# Fitting a minibinder to a bacterial Hpt domain

The starting design is a helical minibinder of 92 residues that lays its first helix across a mostly helical face of its target, a bacterial Hpt domain-containing protein. All structures and binding outcomes here are computed, not measured.

Target sequence: MLERELWFALNPWFLFRDPYPIYKRQIAVSVHGDDVIFSLYKDQPIYRDLLQDFVSCLDERVSKSRKAFEAKSWKDLSHLMHQLRGAAATYGYPSLAELAGGVELASIAATIVEPQIAASIDSIDKACKKIEAGMALTPAV

Starting binder: DEFDEDDEFDEQEAARFVMILRGGLSEDMDEAGARRMLRNGLRSESAFRSMLRSVARNTRSPRIAREIRRALRNRTDEQLDKLRRRIRRLLQ

On the binder's helix 1, Met19 nestles among the target's Tyr41, Tyr47, Leu50 and Tyr91, and Ile20 also leans on Leu50. Binder Gln12 meets target Ile46, while binder Arg22, Ala34 and Arg35 gather around target Trp13. The binder's Arg16 and Arg63 form salt bridges with target Asp49.

## Helix 1 and the patch around target Trp13

How does Ile20→Phe + Arg89→Gly affect binding? Very negatively, the prediction says. Ile20 rests on target Leu50, Arg89 has no lasting contact, and the variant has no reliable placement. The ring may crowd Leu50, or flexible glycine may loosen helix 5.

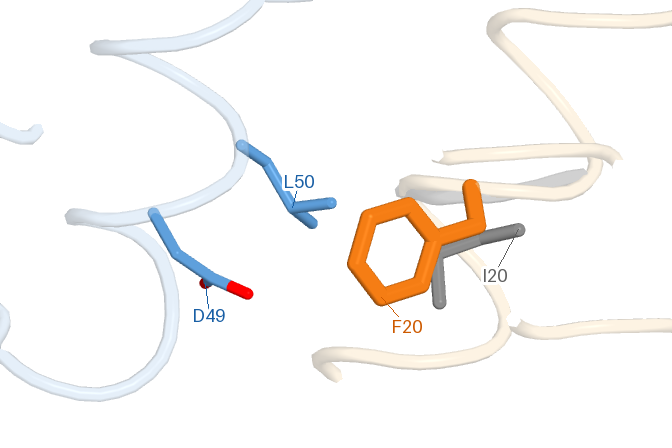
Ile20→Phe overlaid on the earlier pose near target Asp49 and Leu50, with the old side chain gray, the new one orange and target residues blue. These views use one predicted model apiece and draw its polar contacts as dashes; the text counts only contacts that most of the models share.

Does Ala34→Met + Arg89→Tyr strengthen or weaken the complex? It weakens the modelled complex. Ala34, on helix 2, sits against target Trp13, whereas neither new residue keeps a contact. Perhaps a methyl group fits beside that ring where a longer chain cannot.

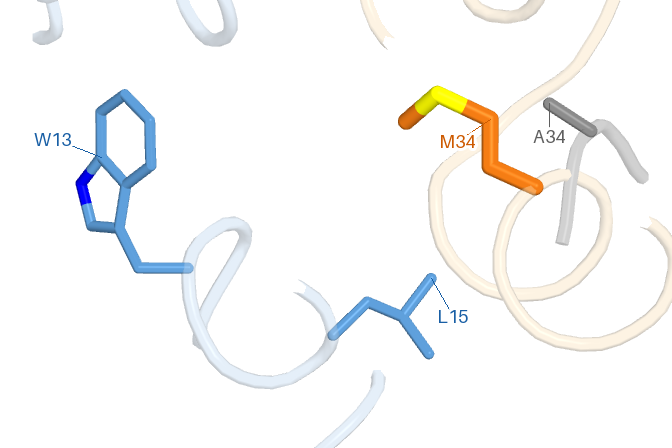
Ala34→Met with target Trp13 and Leu15.

Which binds more tightly, Arg22→Tyr + Glu67→Asn or the starting design? The starting design, by a wide predicted margin. Arg22 lies against target Trp13 and Thr90, and Glu67, on helix 4, is near target Asp49. Removing that like charge might seem helpful, yet the variant's pose is uncertain, possibly because a rigid ring cannot replace flexible arginine.

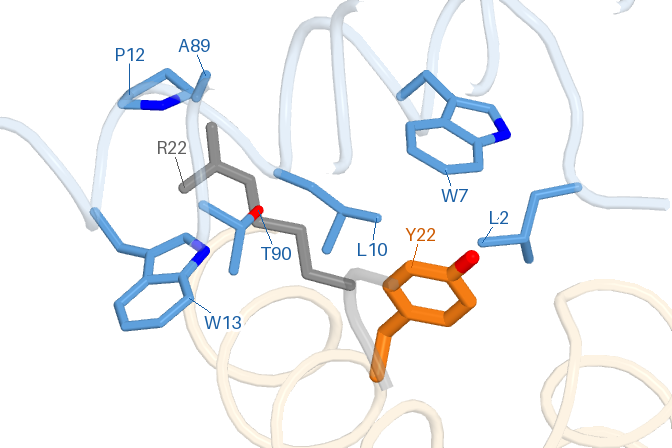
Arg22→Tyr with target Pro12, Trp13, Ala89 and Thr90.

Does Ala15→Val + Ile20→Val improve binding? No, computed binding declines sharply. Ala15 grazes target Ile46 and Tyr47, and shortening Ile20 may cost packing on target Leu50. Without a dependable pose, the effects cannot be separated.

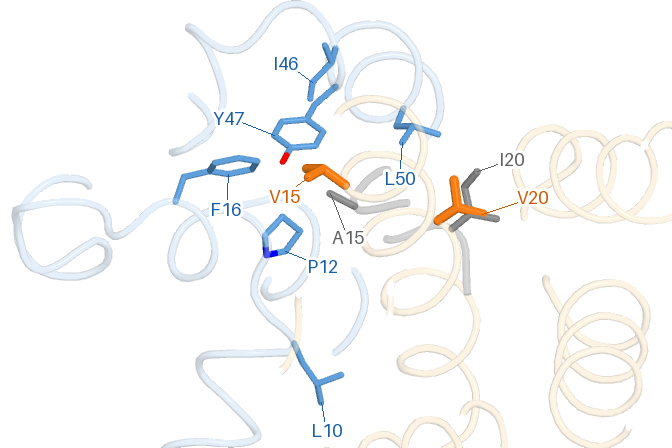
Ala15→Val + Ile20→Val with target Ile46, Tyr47 and Leu50.

## Along helix 1, from target Ile46 to Gln83

What is the impact of Gln12→Val + Glu27→Tyr? Negative, by prediction. Val12 keeps the contact with target Ile46. Where Glu27 only brushes target His82 and Gln83, Tyr27 lies against Gln83 and hydrogen-bonds to target Arg61. These contacts do not explain the decline.

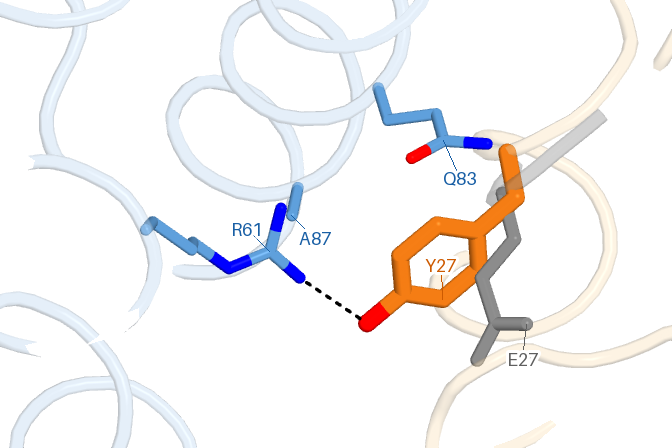
Glu27→Tyr with target Arg61, Gln83 and Ala87.

Does Ala15→Val + Arg60→His tighten or loosen the complex? It is expected to loosen it greatly. Arg60 reaches from a loop to target Gln83, which the shorter histidine might miss. No clear pose emerges, as in the other round with Val15, but valine is not tested alone.

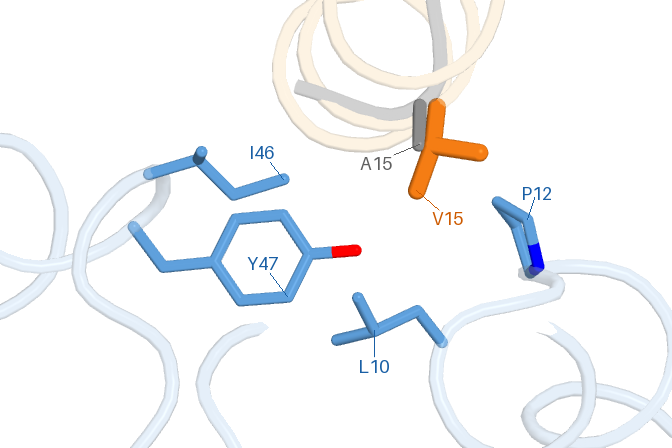
Ala15→Val with target Leu10, Pro12, Ile46 and Tyr47.

Which holds the target better, Arg16→Leu + Ser26→Asn or the starting design? The starting design is predicted to, by far. Arg16 pairs with target Asp49 and hydrogen-bonds to the backbone of target Ile46, and leucine's side chain can do neither. Asparagine may also be too large where Ser26 meets target Gly86, though the variant cannot be placed reliably.

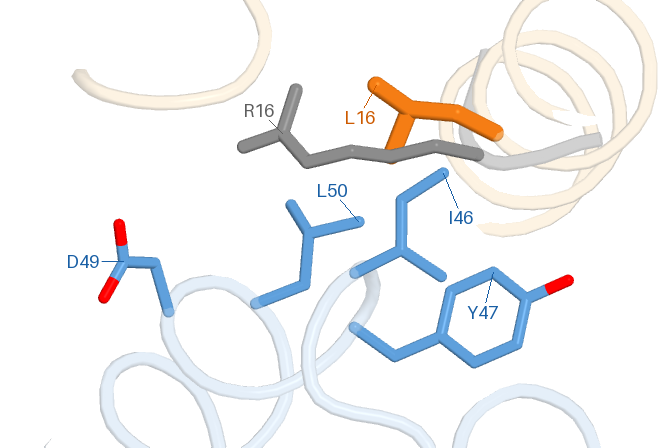
Arg16→Leu with target Ile46, Asp49 and Leu50.

Is binding better with Glu27→Arg + Asp28→Glu? No, it is computed to be far worse. Both original residues skim target His82 and Gln83, and Asp28 also skims target His79. Such faint contacts hardly explain why the variant lacks a convincing pose.

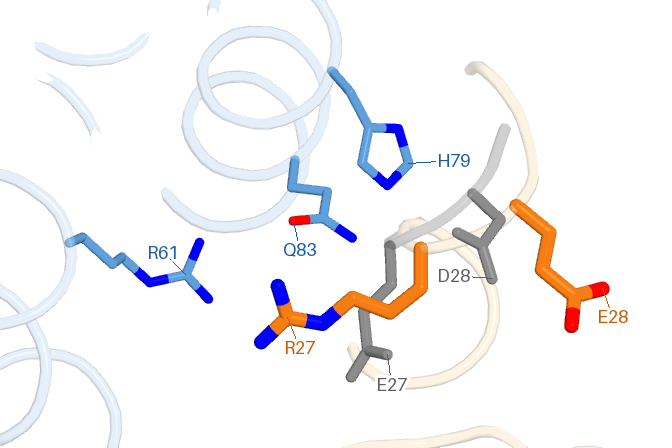
Glu27→Arg + Asp28→Glu overlaid on the earlier pose near target Arg61, His79 and Gln83.

## The target's aromatic and acidic patches

How would you describe the effect of Val18→Leu + Leu90→Met? Positive, in the prediction. Val18 hardly reaches target Trp13, but Leu18 settles against target Phe16, while Met90 on helix 5 now grazes target Arg17. Binder Arg22 also gains Phe16, and binder Arg35 leaves Trp13. Covering the hydrophobic ring with leucine may be what helps, though neither edit is isolated. Both are carried forward in the best design so far.

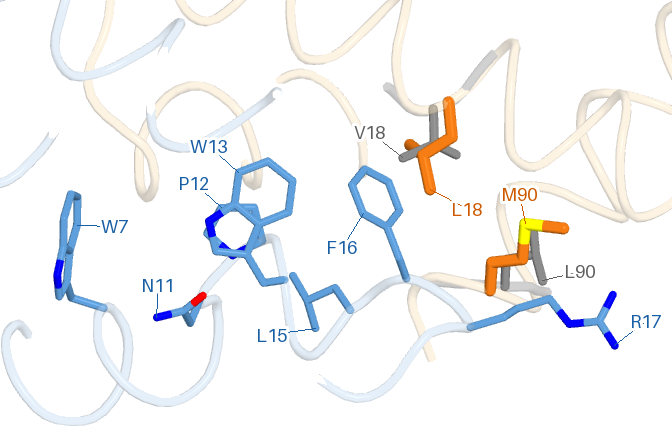
Val18→Leu + Leu90→Met with target Trp13, Phe16 and Arg17.

Does adding Ala15→Leu + Arg63→Ala strengthen or weaken this complex? It weakens it greatly in the model, leaving no trustworthy pose. Ala15 only brushes target Tyr47, but Arg63, on helix 4, forms salt bridges with target Asp49 and Asp53. Losing that charge is a plausible cause.

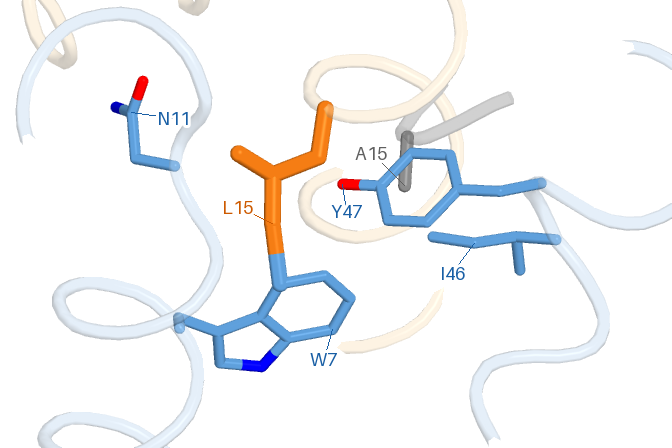
Ala15→Leu with target Trp7, Asn11, Ile46 and Tyr47.

Compare Arg16→Asp + Glu67→Tyr with the best design so far: which binds more tightly? The prediction strongly favors the existing design. Tyr67 removes an acid near target Asp49, but Asp16 puts one where a salt bridge stood. Repulsion may explain the unsettled pose.

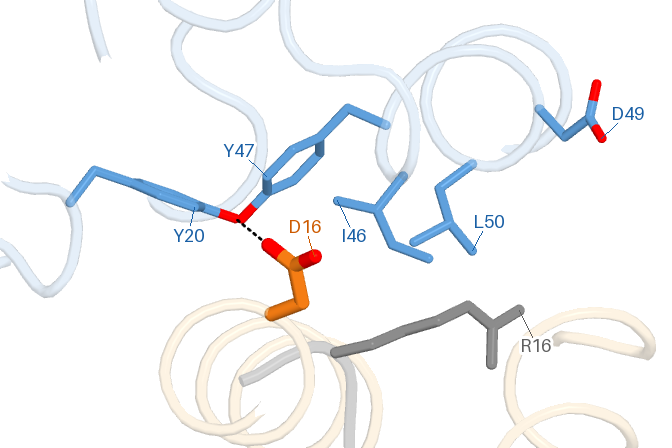
Arg16→Asp with target Ile46, Tyr47, Asp49 and Leu50.

Does Phe3→Leu + Gly23→Ala improve on the best design so far? Yes, predicted binding improves. Gly23 scarcely meets target Thr90 and Tyr91, whereas Ala23 presses against both, and binder Leu91 gains target Trp13. The added methyl group may fill a gap and steady helix 1. Position 3 has no lasting contact either way, but could contribute indirectly. Both edits are kept.

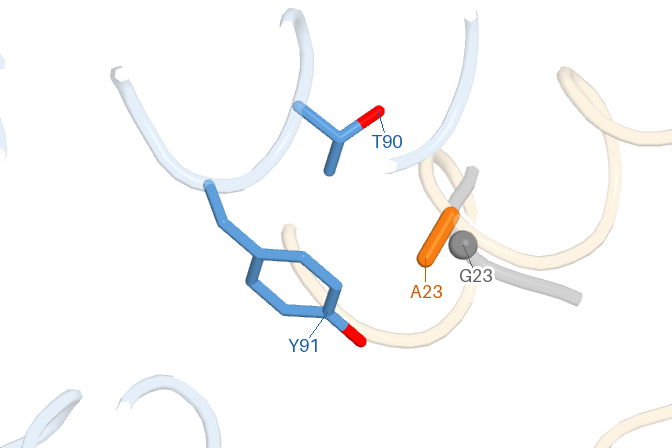
Gly23→Ala with target Thr90 and Tyr91.

## The rim and the tyrosine pocket

What does Gln12→Met + Gln92→Ile do to binding? The computed effect is negative. Met12 still meets target Ile46, and the binder's last residue trades a faint touch on target Arg17 for one on Trp7. The pose shifts and binder Arg63 gains target Leu50, but no lost contact clearly accounts for the result.

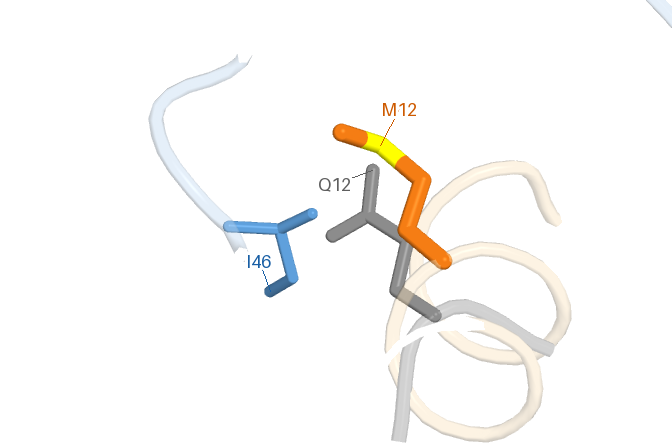
Gln12→Met with target Ile46.

Is the complex stronger or weaker with Met19→Tyr + Glu31→Asp? Much weaker, as modelled, and without a clear pose. Flexible Met19 fits among the target's tyrosines and Leu50, where a stiff, bulky ring probably cannot. Glu31, on helix 2, merely grazes target Ala89.

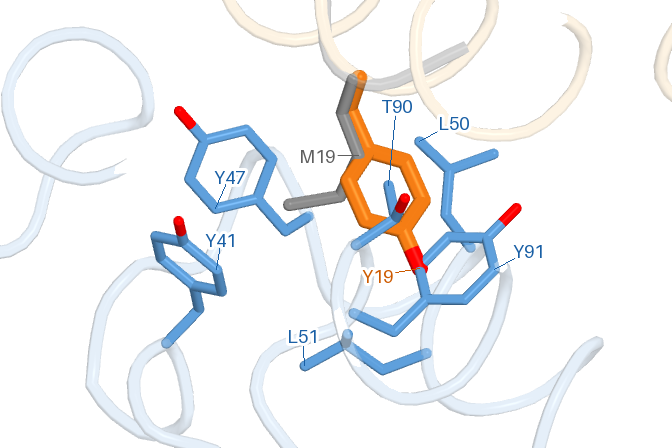
Met19→Tyr overlaid on the earlier pose near target Tyr41, Tyr47, Leu50 and Tyr91.

Which binds better, Arg16→Pro + Leu38→Val or the best design so far? The latter, by a large predicted margin. Proline removes the salt bridge to target Asp49 and probably disrupts helix 1. Leu38 has no stable target contact, though valine might affect the fold. The variant's placement is unresolved.

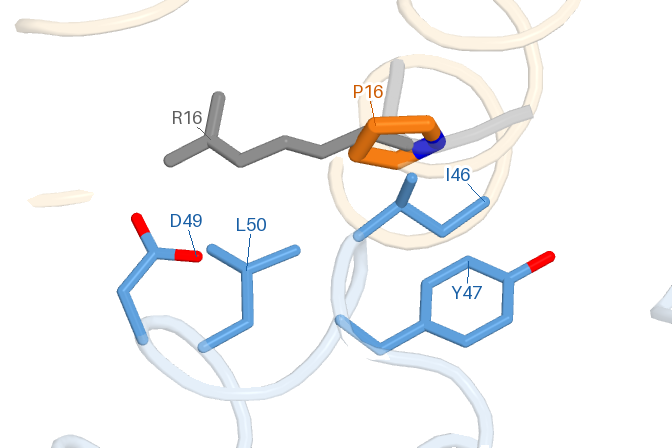
Arg16→Pro overlaid on the earlier pose near target Ile46, Asp49 and Leu50.

Does Ala15→Tyr + Leu91→Val improve binding? No, predicted binding is on a par, and the edits are not kept. Ala15 just skims target Tyr47, whereas Tyr15 lies against target Trp7, Leu10 and Asn11. Binder Ser26 gains a backbone hydrogen bond to target His82, but Val91 loses target Trp13. Gains and losses may cancel, and bulk alone is evidently no bar at position 15.

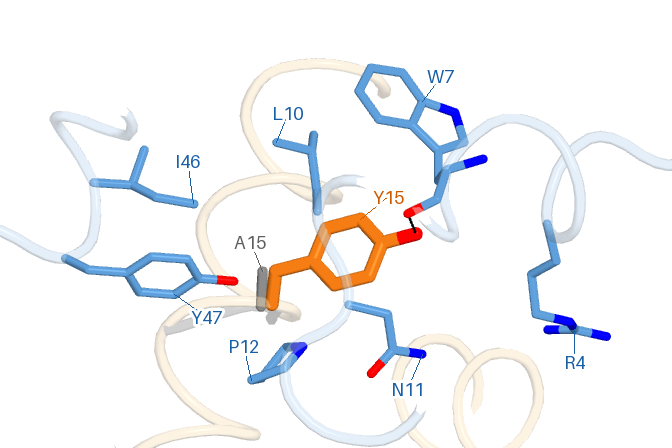
Ala15→Tyr with target Trp7, Leu10 and Asn11.

How does Arg16→Asp + Glu27→Tyr affect binding? Very negatively, by computation, with no credible pose. Arg16 pairs with target Asp49, and Glu27 now has a backbone hydrogen bond to target His82. Since an earlier Tyr27 variant keeps a defined pose, the charge reversal is the likelier cause.

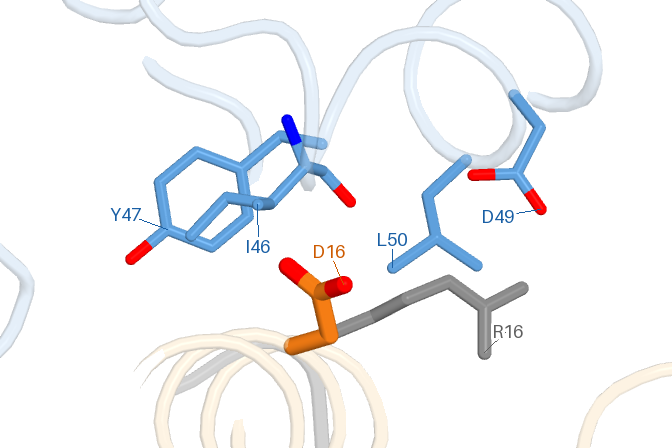
Arg16→Asp overlaid on the earlier pose near target Ile46, Asp49 and Leu50.

Does Met19→Tyr + Leu91→Arg strengthen or weaken the complex? It is predicted to weaken it severely. Tyrosine may again overfill the pocket around Met19, while a charged residue replaces the leucine resting on target Trp13. The pose is too uncertain to show new contacts.

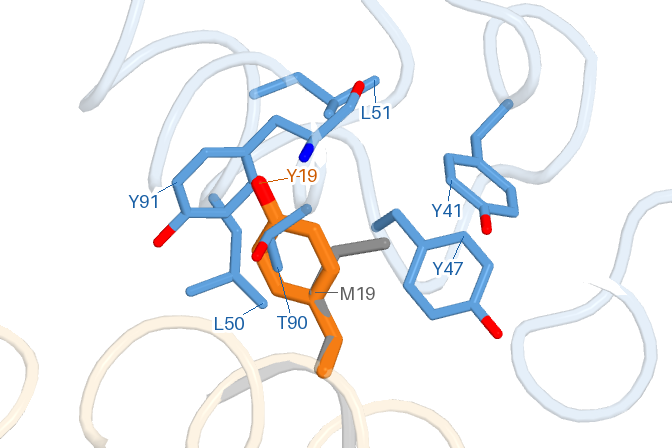
Met19→Tyr overlaid on the earlier pose near target Tyr41, Tyr47, Leu50 and Tyr91.

## The whole interface

The best design overall carries Phe3→Leu + Val18→Leu + Gly23→Ala + Leu90→Met. It is predicted to bind far better than the start, with a confidently modelled interface.

Final binder: DELDEDDEFDEQEAARFLMILRAGLSEDMDEAGARRMLRNGLRSESAFRSMLRSVARNTRSPRIAREIRRALRNRTDEQLDKLRRRIRRMLQ

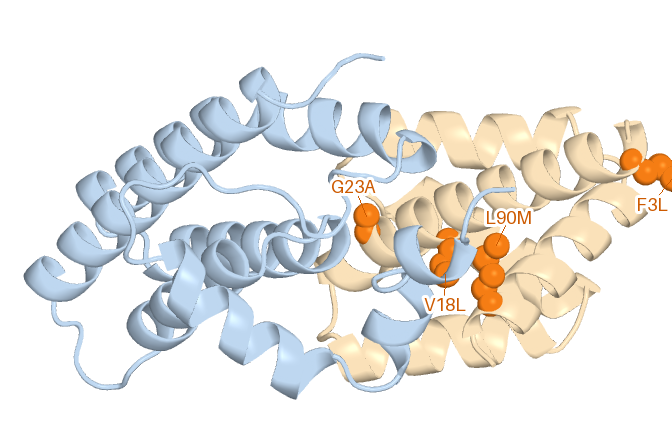
The final complex, with the target pale blue, the binder pale orange and side chains that differ from the start as orange spheres.

The predictions favor a binder anchored by helix 1: flexible, hydrophobic Met19 in the target's tyrosine pocket, Ile20 against target Leu50, and small Ala23 against target Thr90 and Tyr91. They favor positive charges at binder positions 16 and 63, facing target Asp49 and Asp53. Leucines at 18 and 91, together with Arg22, appear to suit the aromatic patch of target Trp13 and Phe16.

Because the edits come in pairs, advice on any single position is an inference. The predictions most consistently disfavor replacing Arg16 or putting tyrosine at 19. They also argue against removing Arg63, resizing Ile20, placing valine or leucine at 15, making 12 hydrophobic, or swapping Glu27 for tyrosine or arginine.